# Tuning an antibody Fv against an anti-sigma factor antagonist

An arginine on one of the target's helices gave this site a distinctive landmark: a long, positively charged side chain able to make both nonpolar and ionic contacts. The rest of the site mixed charged residues with leucines, valines and an alanine, spread over helices and loops. The target was an anti-sigma factor antagonist from Micromonosporaceae, and the binder was an antibody Fv.

Target sequence: MQVSVIGNPDDTVVVTVRGDLDDGSDTVLGTTLEQVLDRPAPRVVVDVSGIGFCDSTGLRSFVAGHERARDAGGWLRLAAPGDQLSGLLRVAGLDEVLDVRPSVADALATGTDL

Starting design: VH: QVQLQESGPGLVKPSETLSLTCTVSGFSISRYRWHWVRQAPGKGLEWLGVISGSGNTKYNTPFTSRLTISVDTSKNQFSLKLSSVTAADTAVYYCARSFLLVLDHWGQGTLVTVSS VL: EIVLTQSPDFQSVTPKEKVTITCRASQSIIFLLHWYQQKPDQSPKLLIKHADELHSGIPSRFSGSGSGTDFTLTINSLEAEDAATYYCQQSLRMLFTFGQGTKLEIK

Predicted structure:
Amino acid sequence: MQVSVIGNPDDTVVVTVRGDLDDGSDTVLGTTLEQVLDRPAPRVVVDVSGIGFCDSTGLRSFVAGHERARDAGGWLRLAAPGDQLSGLLRVAGLDEVLDVRPSVADALATGTDL
Amino acid sequence: QVQLQESGPGLVKPSETLSLTCTVSGFSISRYRWHWVRQAPGKGLEWLGVISGSGNTKYNTPFTSRLTISVDTSKNQFSLKLSSVTAADTAVYYCARSFLLVLDHWGQGTLVTVSS
Amino acid sequence: EIVLTQSPDFQSVTPKEKVTITCRASQSIIFLLHWYQQKPDQSPKLLIKHADELHSGIPSRFSGSGSGTDFTLTINSLEAEDAATYYCQQSLRMLFTFGQGTKLEIK
């Protein structure tokens, strides 16, 4: 799994994830999200378009990240999930409670008030 | 602090409609999901259903024909109506909030007795 | 539709000992299992969320583990105030069910 982080001029951070989510208890994704969310009112877009196979491992990180962002007065948005991840989110019921967007551009463009 | 308080009649006659309201304070009802859970005397917890701030509902299967949950965002309240009640519907009724699929805040509960 | 079966239904335990309560789901619920404590005449109180995350303000002697269909709540070094009924709850597809409960008493 590869994770990269790009900061934007408006303090929005894009975290790009590529590869498969495995069964680890700690992941590079989870650690990265904790780091980028450790600030007041974080604005984080997670580009999940590069995730191939996904089991429950990434879901835990997204749930933790969403809670962390909300508690800090900001937000975390998942952008461009593929069919497998979208299906897993729907089976879990998380598609109704996480902020999922069809594209990175949409997630950035709707940078509305918190 | 988020606080939830159940209110409504404590005694309901058989065949009538049980009606309860949950008043939410300390937070906007539109941001979370809101649940009703009941517990018959000496028994376990039974989930009844959920409503979102926008009015979307899901009900536990045995109750789909008798249960209505509604939300009034202007009053920061949500409510439960259970029609055609019997003695089996005697229980303590709890309202609760969910966040990320977890019931993290509960009301103190109100006993509703179904009796003649 | 998802049935949660707890074991044991009842346990009498000595203070300071380790307590283990299990919850088995009739189908996989991934990590979407949560634990609650209910003392007599009180509302349920959240202990563990998402299988293994300790809720804020809950003592560290409580822990959760498991995934899929088999889950465990552990209380290390039981305290007298831990006498209560414990429930597991699953949240798959936002269609919640509870286990039947496990009552703990202090010897």
């Amino acid at each position: 799994m590869q994770v990269s982080v790009i900061g934007n001029p408006d303090d929005t951070v894009v975290v790009t994830v590529r590869g498969d989510l495995d069964d680890g208890s700690d992941t590079v994704l989870g650690t990265t999200l904790e780091q980028v969310l450790d600030r007041p009112a974080p604005r984080v877009v997670v580009d999940v378009s590069g995730i191939g196979f996904c089991d429950s491992t990434g879901l835990r990180s997204f749930v933790a990240g969403h809670e962390r962002a909300r508690d800090a007065g900001g937000w975390l948005r998942l952008a461009a999930p593929g069919d497998q991840l979208s299906g897993l989110l729907r089976v879990a019921g998380l598609d109704e409670v996480l902020d999922v967007r069809p594209s990175v551009a949409d997630a950035l463009a709707t940078g509305t008030d918190l | 602090q988020v606080q939830l308080q159940e209110s409504g009649p404590g005694l309901v006659k058989p065949s009538e409609t049980l009606s309860l309201t949950c008043t939410v304070s300390g937070f906007s009802i539109s941001r979370y999901r809101w649940h009703w859970v009941r517990q018959a005397p000496g028994k376990g917890l039974e989930w009844l259903g959920v409503i979102s701030g926008s009015g979307n509902t899901k009900y536990n299967t045995p109750f789909t024909s008798r249960l209505t949950i509604s939300v009034d965002t202007s009053k920061n309240q949500f409510s439960l109506k259970l029609s055609s009640v019997t003695a089996a519907d005697t229980a303590v009724y709890y309202c609760a909030r969910s966040f990320l699929l977890v019931l993290d805040h509960w009301g103190q509960g109100t006993l509703v007795t179904v009796s003649s | 539709e998802i049935v949660l079966t707890q074991s044991p239904d009842f346990q009498s335990v000595t203070p300071k000992e380790k307590v283990t309560i299990t919850c088995r789901a009739s189908q996989s619920i991934i990590f979407l299992l949560h634990w609650y404590q209910q003392k007599p005449d009180q509302s349920p109180k959240l202990l563990i969320k998402h299988a293994d995350e300790l809720h804020s303000g809950i003592p560290s002697r409580f822990s959760g583990s498991g995934s899929g269909t088999d889950f465990t709540l552990t209380i290390n070094s039981l305290e007298a105030e831990d006498a209560a009924t414990y429930y597991c709850q699953q949240s798959l597809r936002m269609l919640f069910t509870f286990g039947q409960g496990t009552k703990l008493e202090i010897k």

All structures and binding outcomes here were computed, with no experiment behind them. Numbering runs sequentially along each chain. Binder residues carry the label VH or VL, and residues without one belong to the target. Each step made one change to the template, meaning the best design up to that point, and was compared with it.

## Step 1: VH L100Y

VH L100Y made predicted binding far weaker. In the template, VH Leu100 of CDR-H3 lay against Val63, His66 and Glu67 on a target helix. The tyrosine variant could not be placed reliably, so its contacts were unknown. A long, rigid ring may have been too much for a space that suited leucine, which was kept.

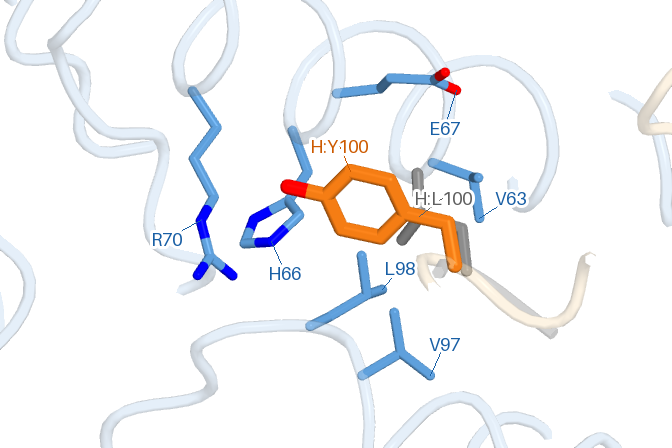
VH L100Y is shown with the old side chain in gray, the new one in orange, and target residues including Val63, His66 and Glu67 in blue. Each close-up shows one of several predicted models, with close polar atoms joined by dashes; only those that persist from model to model count as bonds in the text.

## Step 2: VL L92R

Given VL L92R, the variant was expected to fall far short of the template in binding. VL Leu92 of CDR-L3 only grazed Val91 and Ala92, and with arginine no dependable complex emerged. Those target side chains offer nothing to pair with a charge, which may explain why even a light contact was sensitive. The change was dropped.

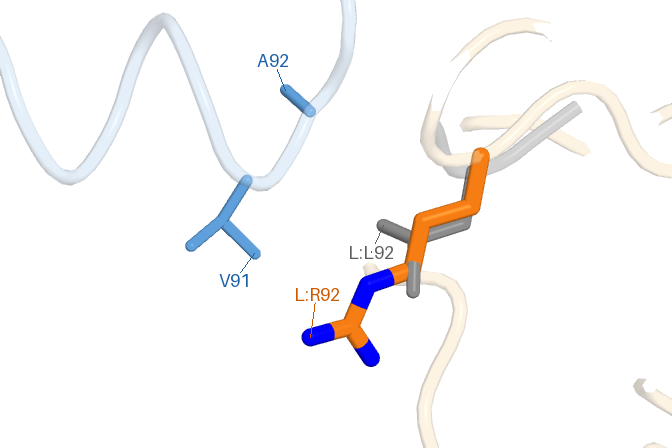
VL L92R is shown with target Val91 and Ala92.

## Step 3: VH L101F

Following VH L101F, modelled binding was sharply reduced. VH Leu101 of CDR-H3 rested on Leu94 and Val97, two hydrophobic residues in a target loop. Phenylalanine is hydrophobic too, yet it left the binding arrangement uncertain. This suggested that size and shape mattered here as well as nonpolar character, and the leucine stayed.

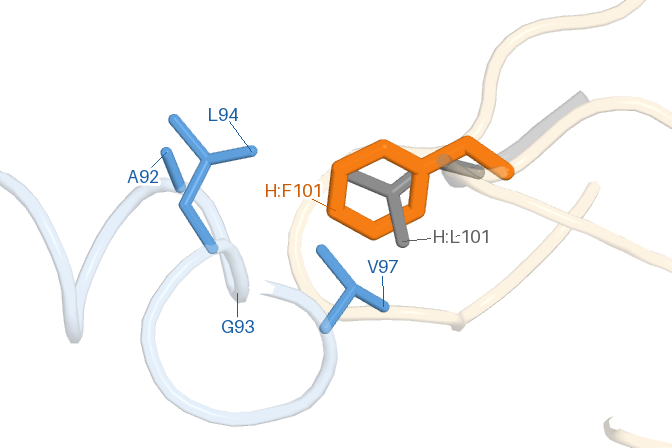
VH L101F appears beside target Ala92, Gly93, Leu94 and Val97.

## Step 4: VL I30V

As long as VL I30V was included, the binder was predicted to underperform the template by a wide margin. VL Ile30 of CDR-L1 leaned on Ser56, while the valine variant gave no trustworthy placement. Valine is one carbon shorter and may have lacked the reach, although this contact alone hardly explained so large a loss. The template was unchanged.

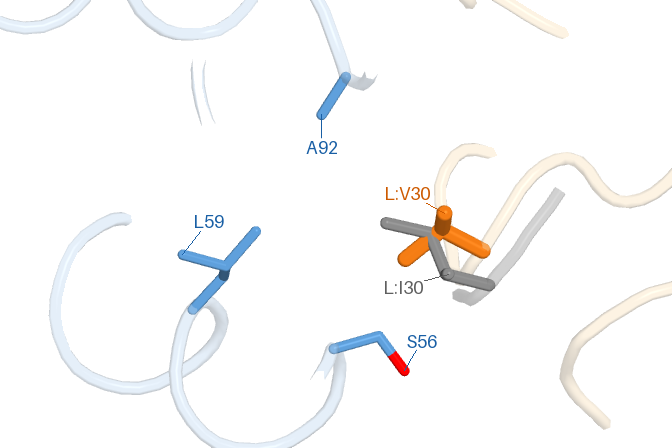
VL I30V is drawn with target Ser56, Leu59 and Ala92.

## Step 5: VL F31D

VL F31D made computed binding much weaker. VL Phe31 of CDR-L1 covered Ser56, Leu59 and Arg60. Aspartate could in principle pair with that arginine, but no convincing complex was obtained. Replacing a broad nonpolar surface with a small charged group near Leu59 probably cost more than any attraction repaid, and phenylalanine was retained.

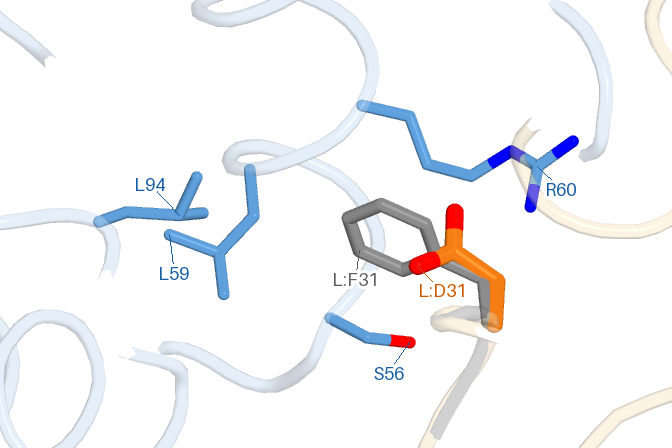
The VL F31D variant is laid onto the template's pose, with target Ser56, Leu59, Arg60 and Leu94.

## Step 6: VL S91G

Given VL S91G, binding was expected to fall well below the template's. VL Ser91 of CDR-L3 made only a faint contact with Ala92, and the glycine variant's position on the target was unresolved. The contacts did not account for this. Glycine allows more backbone motion and may have loosened the loop. Serine stayed.

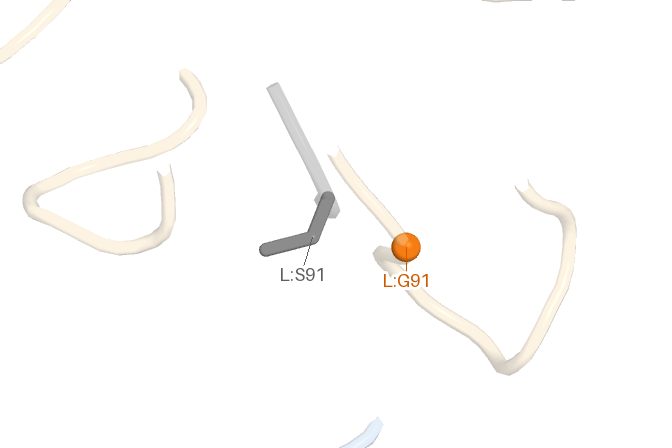
VL S91G is shown with no target residue near enough to be drawn.

## Step 7: VL I30M

Following VL I30M, predicted binding was enhanced. Where isoleucine had met Ser56, VL Met30 kept that contact and also reached Leu88 and Ala92. Elsewhere, VH Tyr32 lost its packing against Arg70.

Methionine is long, flexible and unbranched, which plausibly let CDR-L1 extend to more hydrophobic surface. That reading also fitted the poor result with the shorter valine. This variant became the template.

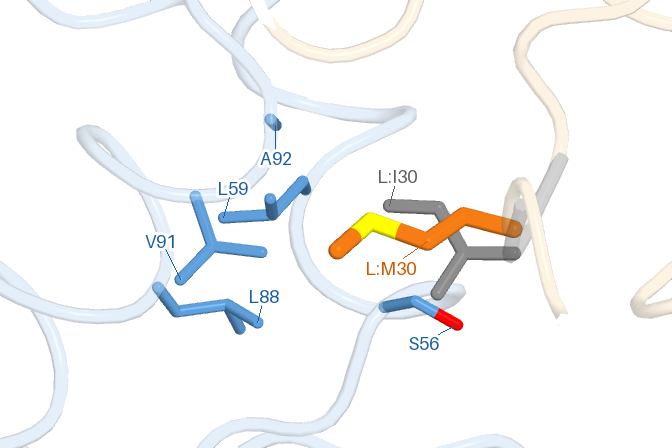
VL I30M appears with target Ser56, Leu59, Leu88, Val91 and Ala92.

## Step 8: VL F31R

With VL F31R included, the binder was predicted to lag far behind the template. VL Phe31 now lay across Ser56, Leu59, Arg60 and Val63, whereas the arginine variant had no well-defined binding position. Repulsion from Arg60 may have contributed. Since both charges had fared badly here, however, loss of the aromatic packing was the simpler inference. The change was set aside.

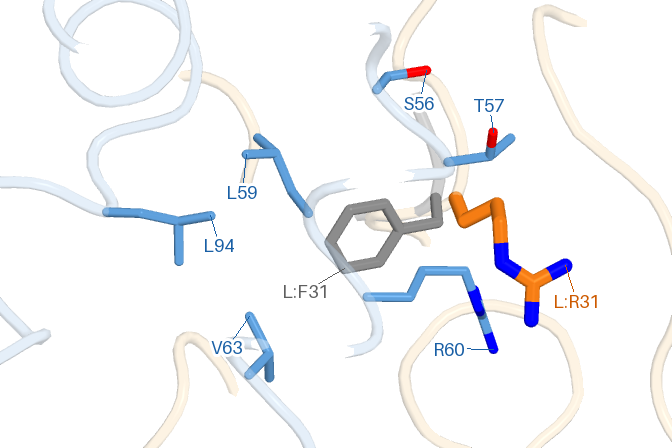
The VL F31R variant is overlaid on the template's pose, with target residues including Ser56, Leu59, Arg60 and Val63.

## Step 9: VH F99Y

VH F99Y made essentially no difference to predicted binding. VH Phe99 of CDR-H3 sat against His66, Glu67 and Arg70, and tyrosine held on to His66 and Arg70 while giving up Glu67. The shared ring apparently did most of the work, with no net benefit from the hydroxyl. The template kept phenylalanine.

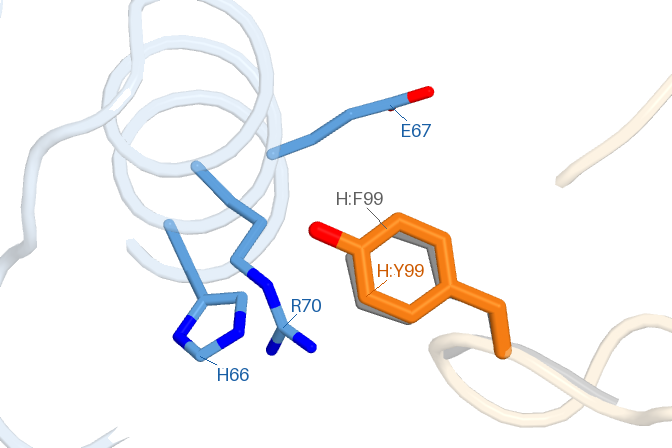
VH F99Y is shown beside target His66, Glu67 and Arg70.

## Step 10: VH K58R

Given VH K58R, the variant was expected to roughly equal the template in binding. VH Lys58 of CDR-H2 formed a salt bridge with Glu96, and arginine formed one too. Either positive group seemed able to serve this purpose, so the change was not carried forward.

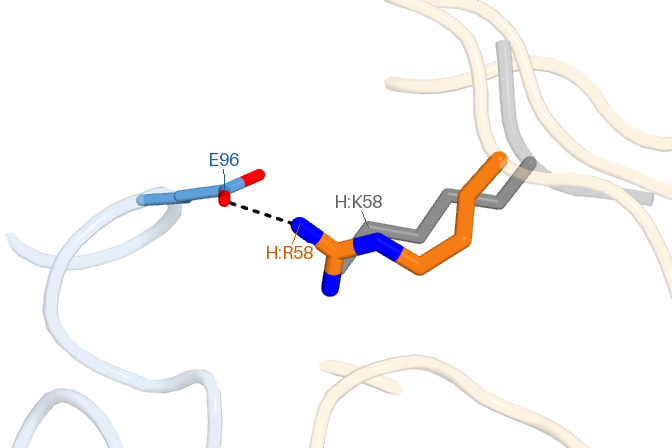
VH K58R is drawn with target Glu96.

## Step 11: VL S91I

Following VL S91I, computed binding was greatly reduced. Isoleucine, like serine, scarcely reached Ala92, but other contacts shifted. New packing appeared between VH Leu100 and Val97, VL Met30 and Leu59, and VL Leu92 and Val91. Meanwhile, VH Lys58 lost its salt bridge to Glu96, VH Leu101 came off Leu94, and VL Arg93 lost its backbone hydrogen bond to Ala92.

The bulkier residue probably disturbed the seating of the loops in a way that extra packing could not repay. With glycine also unfavorable, serine seemed to support the shape of CDR-L3, and it was kept.

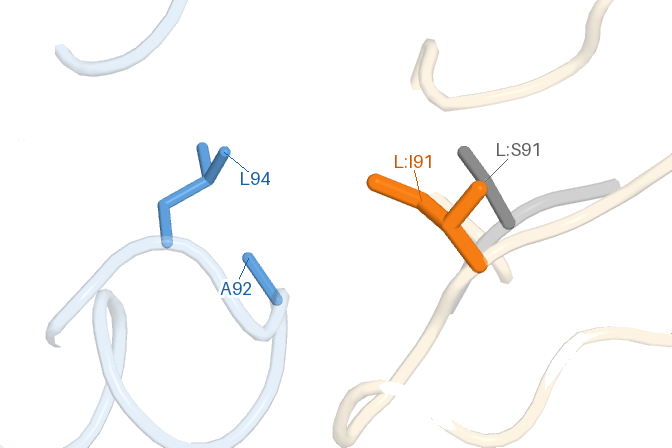
VL S91I appears with target Ala92 and Leu94.

## Step 12: VH F27L

With VH F27L in place, the binder was predicted to track the template closely. VH Phe27 of CDR-H1 only brushed Arg70, and leucine made no consistent contact with the target. There was apparently little to lose at this position in this template. Phenylalanine remained.

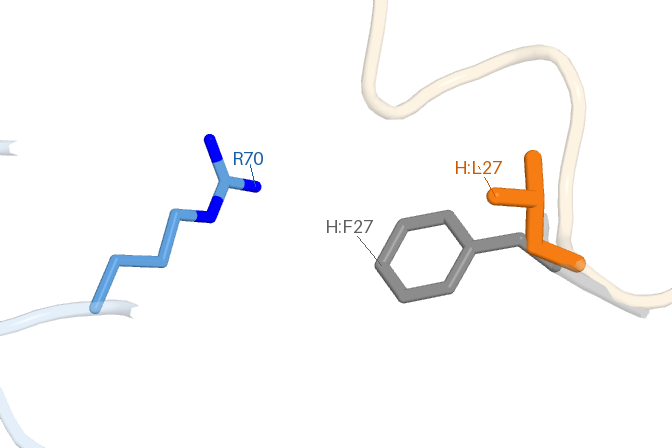
VH F27L is shown with target Arg70.

## Step 13: VH Y32D

VH Y32D made predicted binding stronger. VH Tyr32 of CDR-H1 had packed against and hydrogen-bonded to Arg70 in the starting design, but in the current template that contact was marginal. VH Asp32 formed a salt bridge with it. In addition, VH Phe27 settled against Arg70 and VL Met94 against Glu96, while VH Arg33 lost its packing on Glu96.

The likely gain came from exchanging a loosely engaged ring for a complementary charge. That may have been especially useful because VH Arg97 placed another positive charge near Arg70. The variant became the template, carrying VL I30M with it.

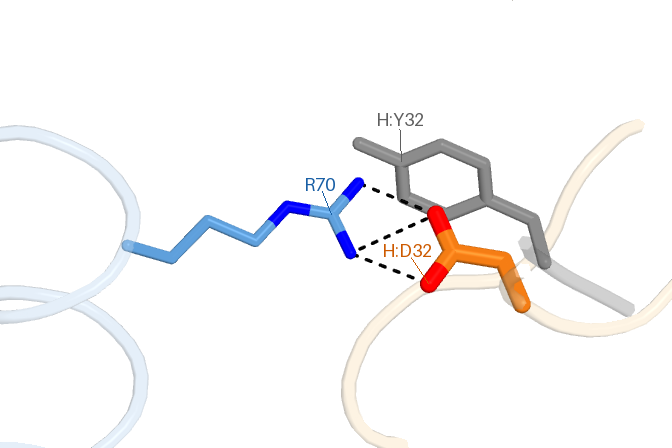
VH Y32D is drawn beside target Arg70.

## Step 14: VL D52E

Given VL D52E, binding was expected to be about level with the template's. VL Asp52 of CDR-L2 made a salt bridge with Arg60. Glutamate preserved it and added some packing against the same arginine. The charge pair seemed to matter more than side-chain length, and the template kept aspartate.

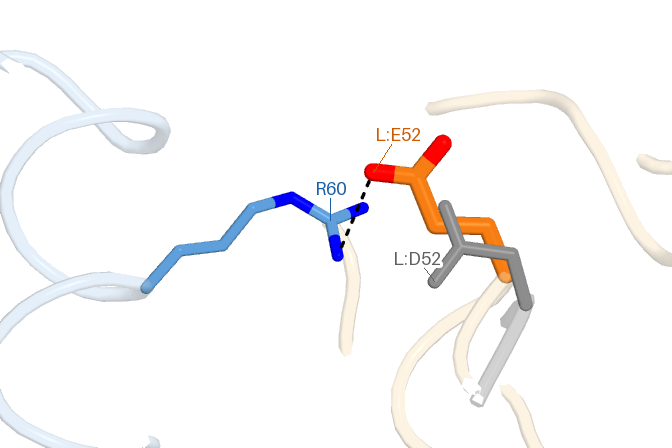
VL D52E appears beside target Arg60.

## Step 15: VL R93G

Following VL R93G, modelled binding was enhanced. VL Arg93 of CDR-L3 had made a backbone-to-backbone hydrogen bond with Ala92, and glycine bonded this way to both Val91 and Ala92. VH Leu101 gained contact with target Gly93 and lost Val97. Glu96 lost both its salt bridge with VH Lys58 and its packing with VL Met94.

Glycine can adopt backbone angles that are difficult for other residues, which may have let the two main chains fit together well enough to outweigh those losses. The change joined the template.

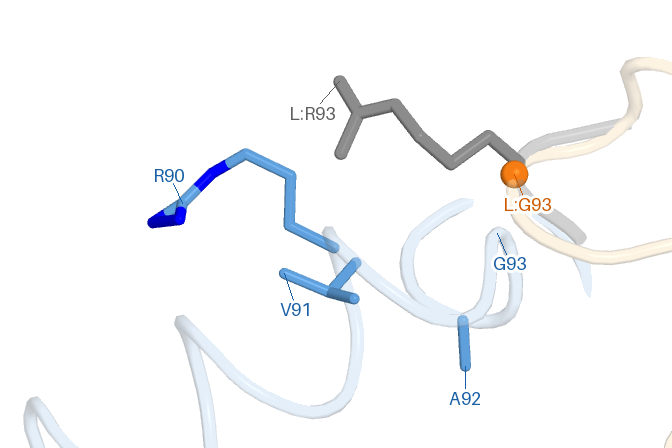
VL R93G is shown with target Arg90, Val91, Ala92 and Gly93.

## Step 16: VH L100T

As long as VH L100T was included, the binder was predicted to stay close to the template. Threonine kept the leucine's packing on Val63 and Glu67, lost His66, and added a hydrogen bond to Glu67. VL Met30 also reached Leu59, and VL Glu53 formed a salt bridge with Arg60. These gains may have balanced the smaller nonpolar surface. The position thus tolerated a compact residue much better than it had tyrosine, though leucine was retained.

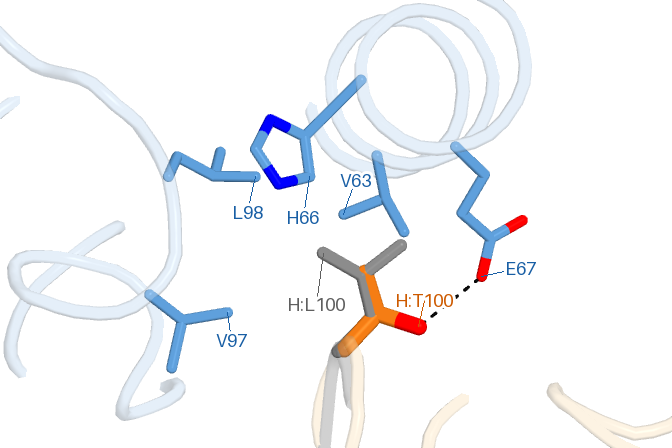
VH L100T is drawn with target Val63, His66, Glu67, Val97 and Leu98.

## Step 17: VH L101Y

VH L101Y made computed binding far weaker. VH Leu101 had nestled against target Gly93 and Leu94, but tyrosine left both and contacted Val97. VL Met94 regained its packing on Glu96 without rescuing the result. Together with the phenylalanine variant, this suggested that an aromatic ring fitted poorly against this loop. The change was dropped.

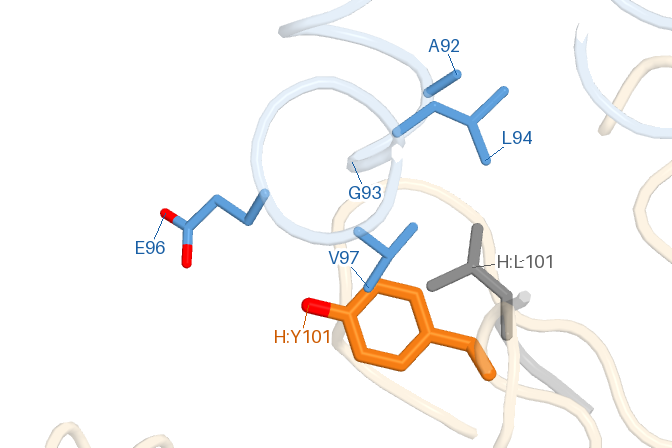
VH L101Y appears with target Ala92, Gly93, Leu94, Glu96 and Val97.

## The design with VL I30M, VH Y32D and VL R93G

The best design overall combined VL I30M, VH Y32D and VL R93G. Its predicted binding was far better than the starting design's, and its interface was modelled with confidence.

Final design: VH: QVQLQESGPGLVKPSETLSLTCTVSGFSISRDRWHWVRQAPGKGLEWLGVISGSGNTKYNTPFTSRLTISVDTSKNQFSLKLSSVTAADTAVYYCARSFLLVLDHWGQGTLVTVSS VL: EIVLTQSPDFQSVTPKEKVTITCRASQSIMFLLHWYQQKPDQSPKLLIKHADELHSGIPSRFSGSGSGTDFTLTINSLEAEDAATYYCQQSLGMLFTFGQGTKLEIK

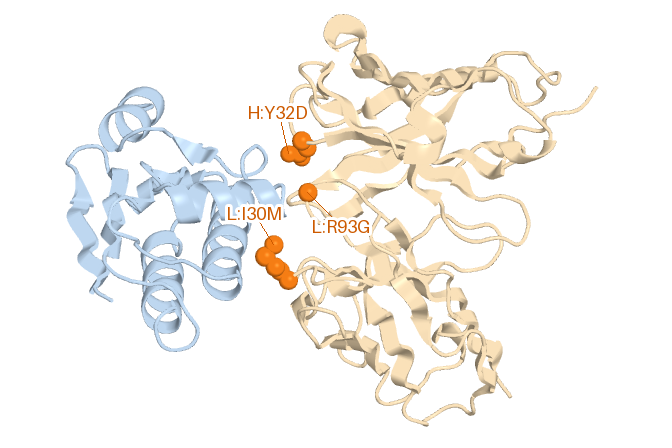
The whole final complex is shown with the target in pale blue, the binder in pale orange, and side chains that differ from the start as orange spheres.

## What this target wants from a binder

The predictions favored nonpolar side chains matched in shape to each patch. Aromatic rings suited the helical surface, with VL Phe31 across Ser56, Leu59, Arg60 and Val63, and phenylalanine or tyrosine at VH 99 against His66 and Arg70. VH 100 accepted leucine or threonine, while VH 101 favored leucine against Leu94. At VL 30, a long, flexible methionine spanned Ser56 and Ala92, the latter also covered by VL Leu32.

Around this packing, the predictions favored complementary charges: aspartate at VH 32 for Arg70, and either acidic residue at VL 52 for Arg60. VL Lys49 paired with Glu67 and VH Arg33 with Glu96 in the final model, although neither position was varied. In CDR-L3, glycine at VL 93 was preferred for backbone bonding to Val91 and Ala92.

The changes to avoid, by these predictions, were tyrosine at VH 100, aromatic rings at VH 101, charges at VL 31, arginine at VL 92 and a shorter side chain at VL 30. VL Ser91 was also best left alone, despite how little it touched the target.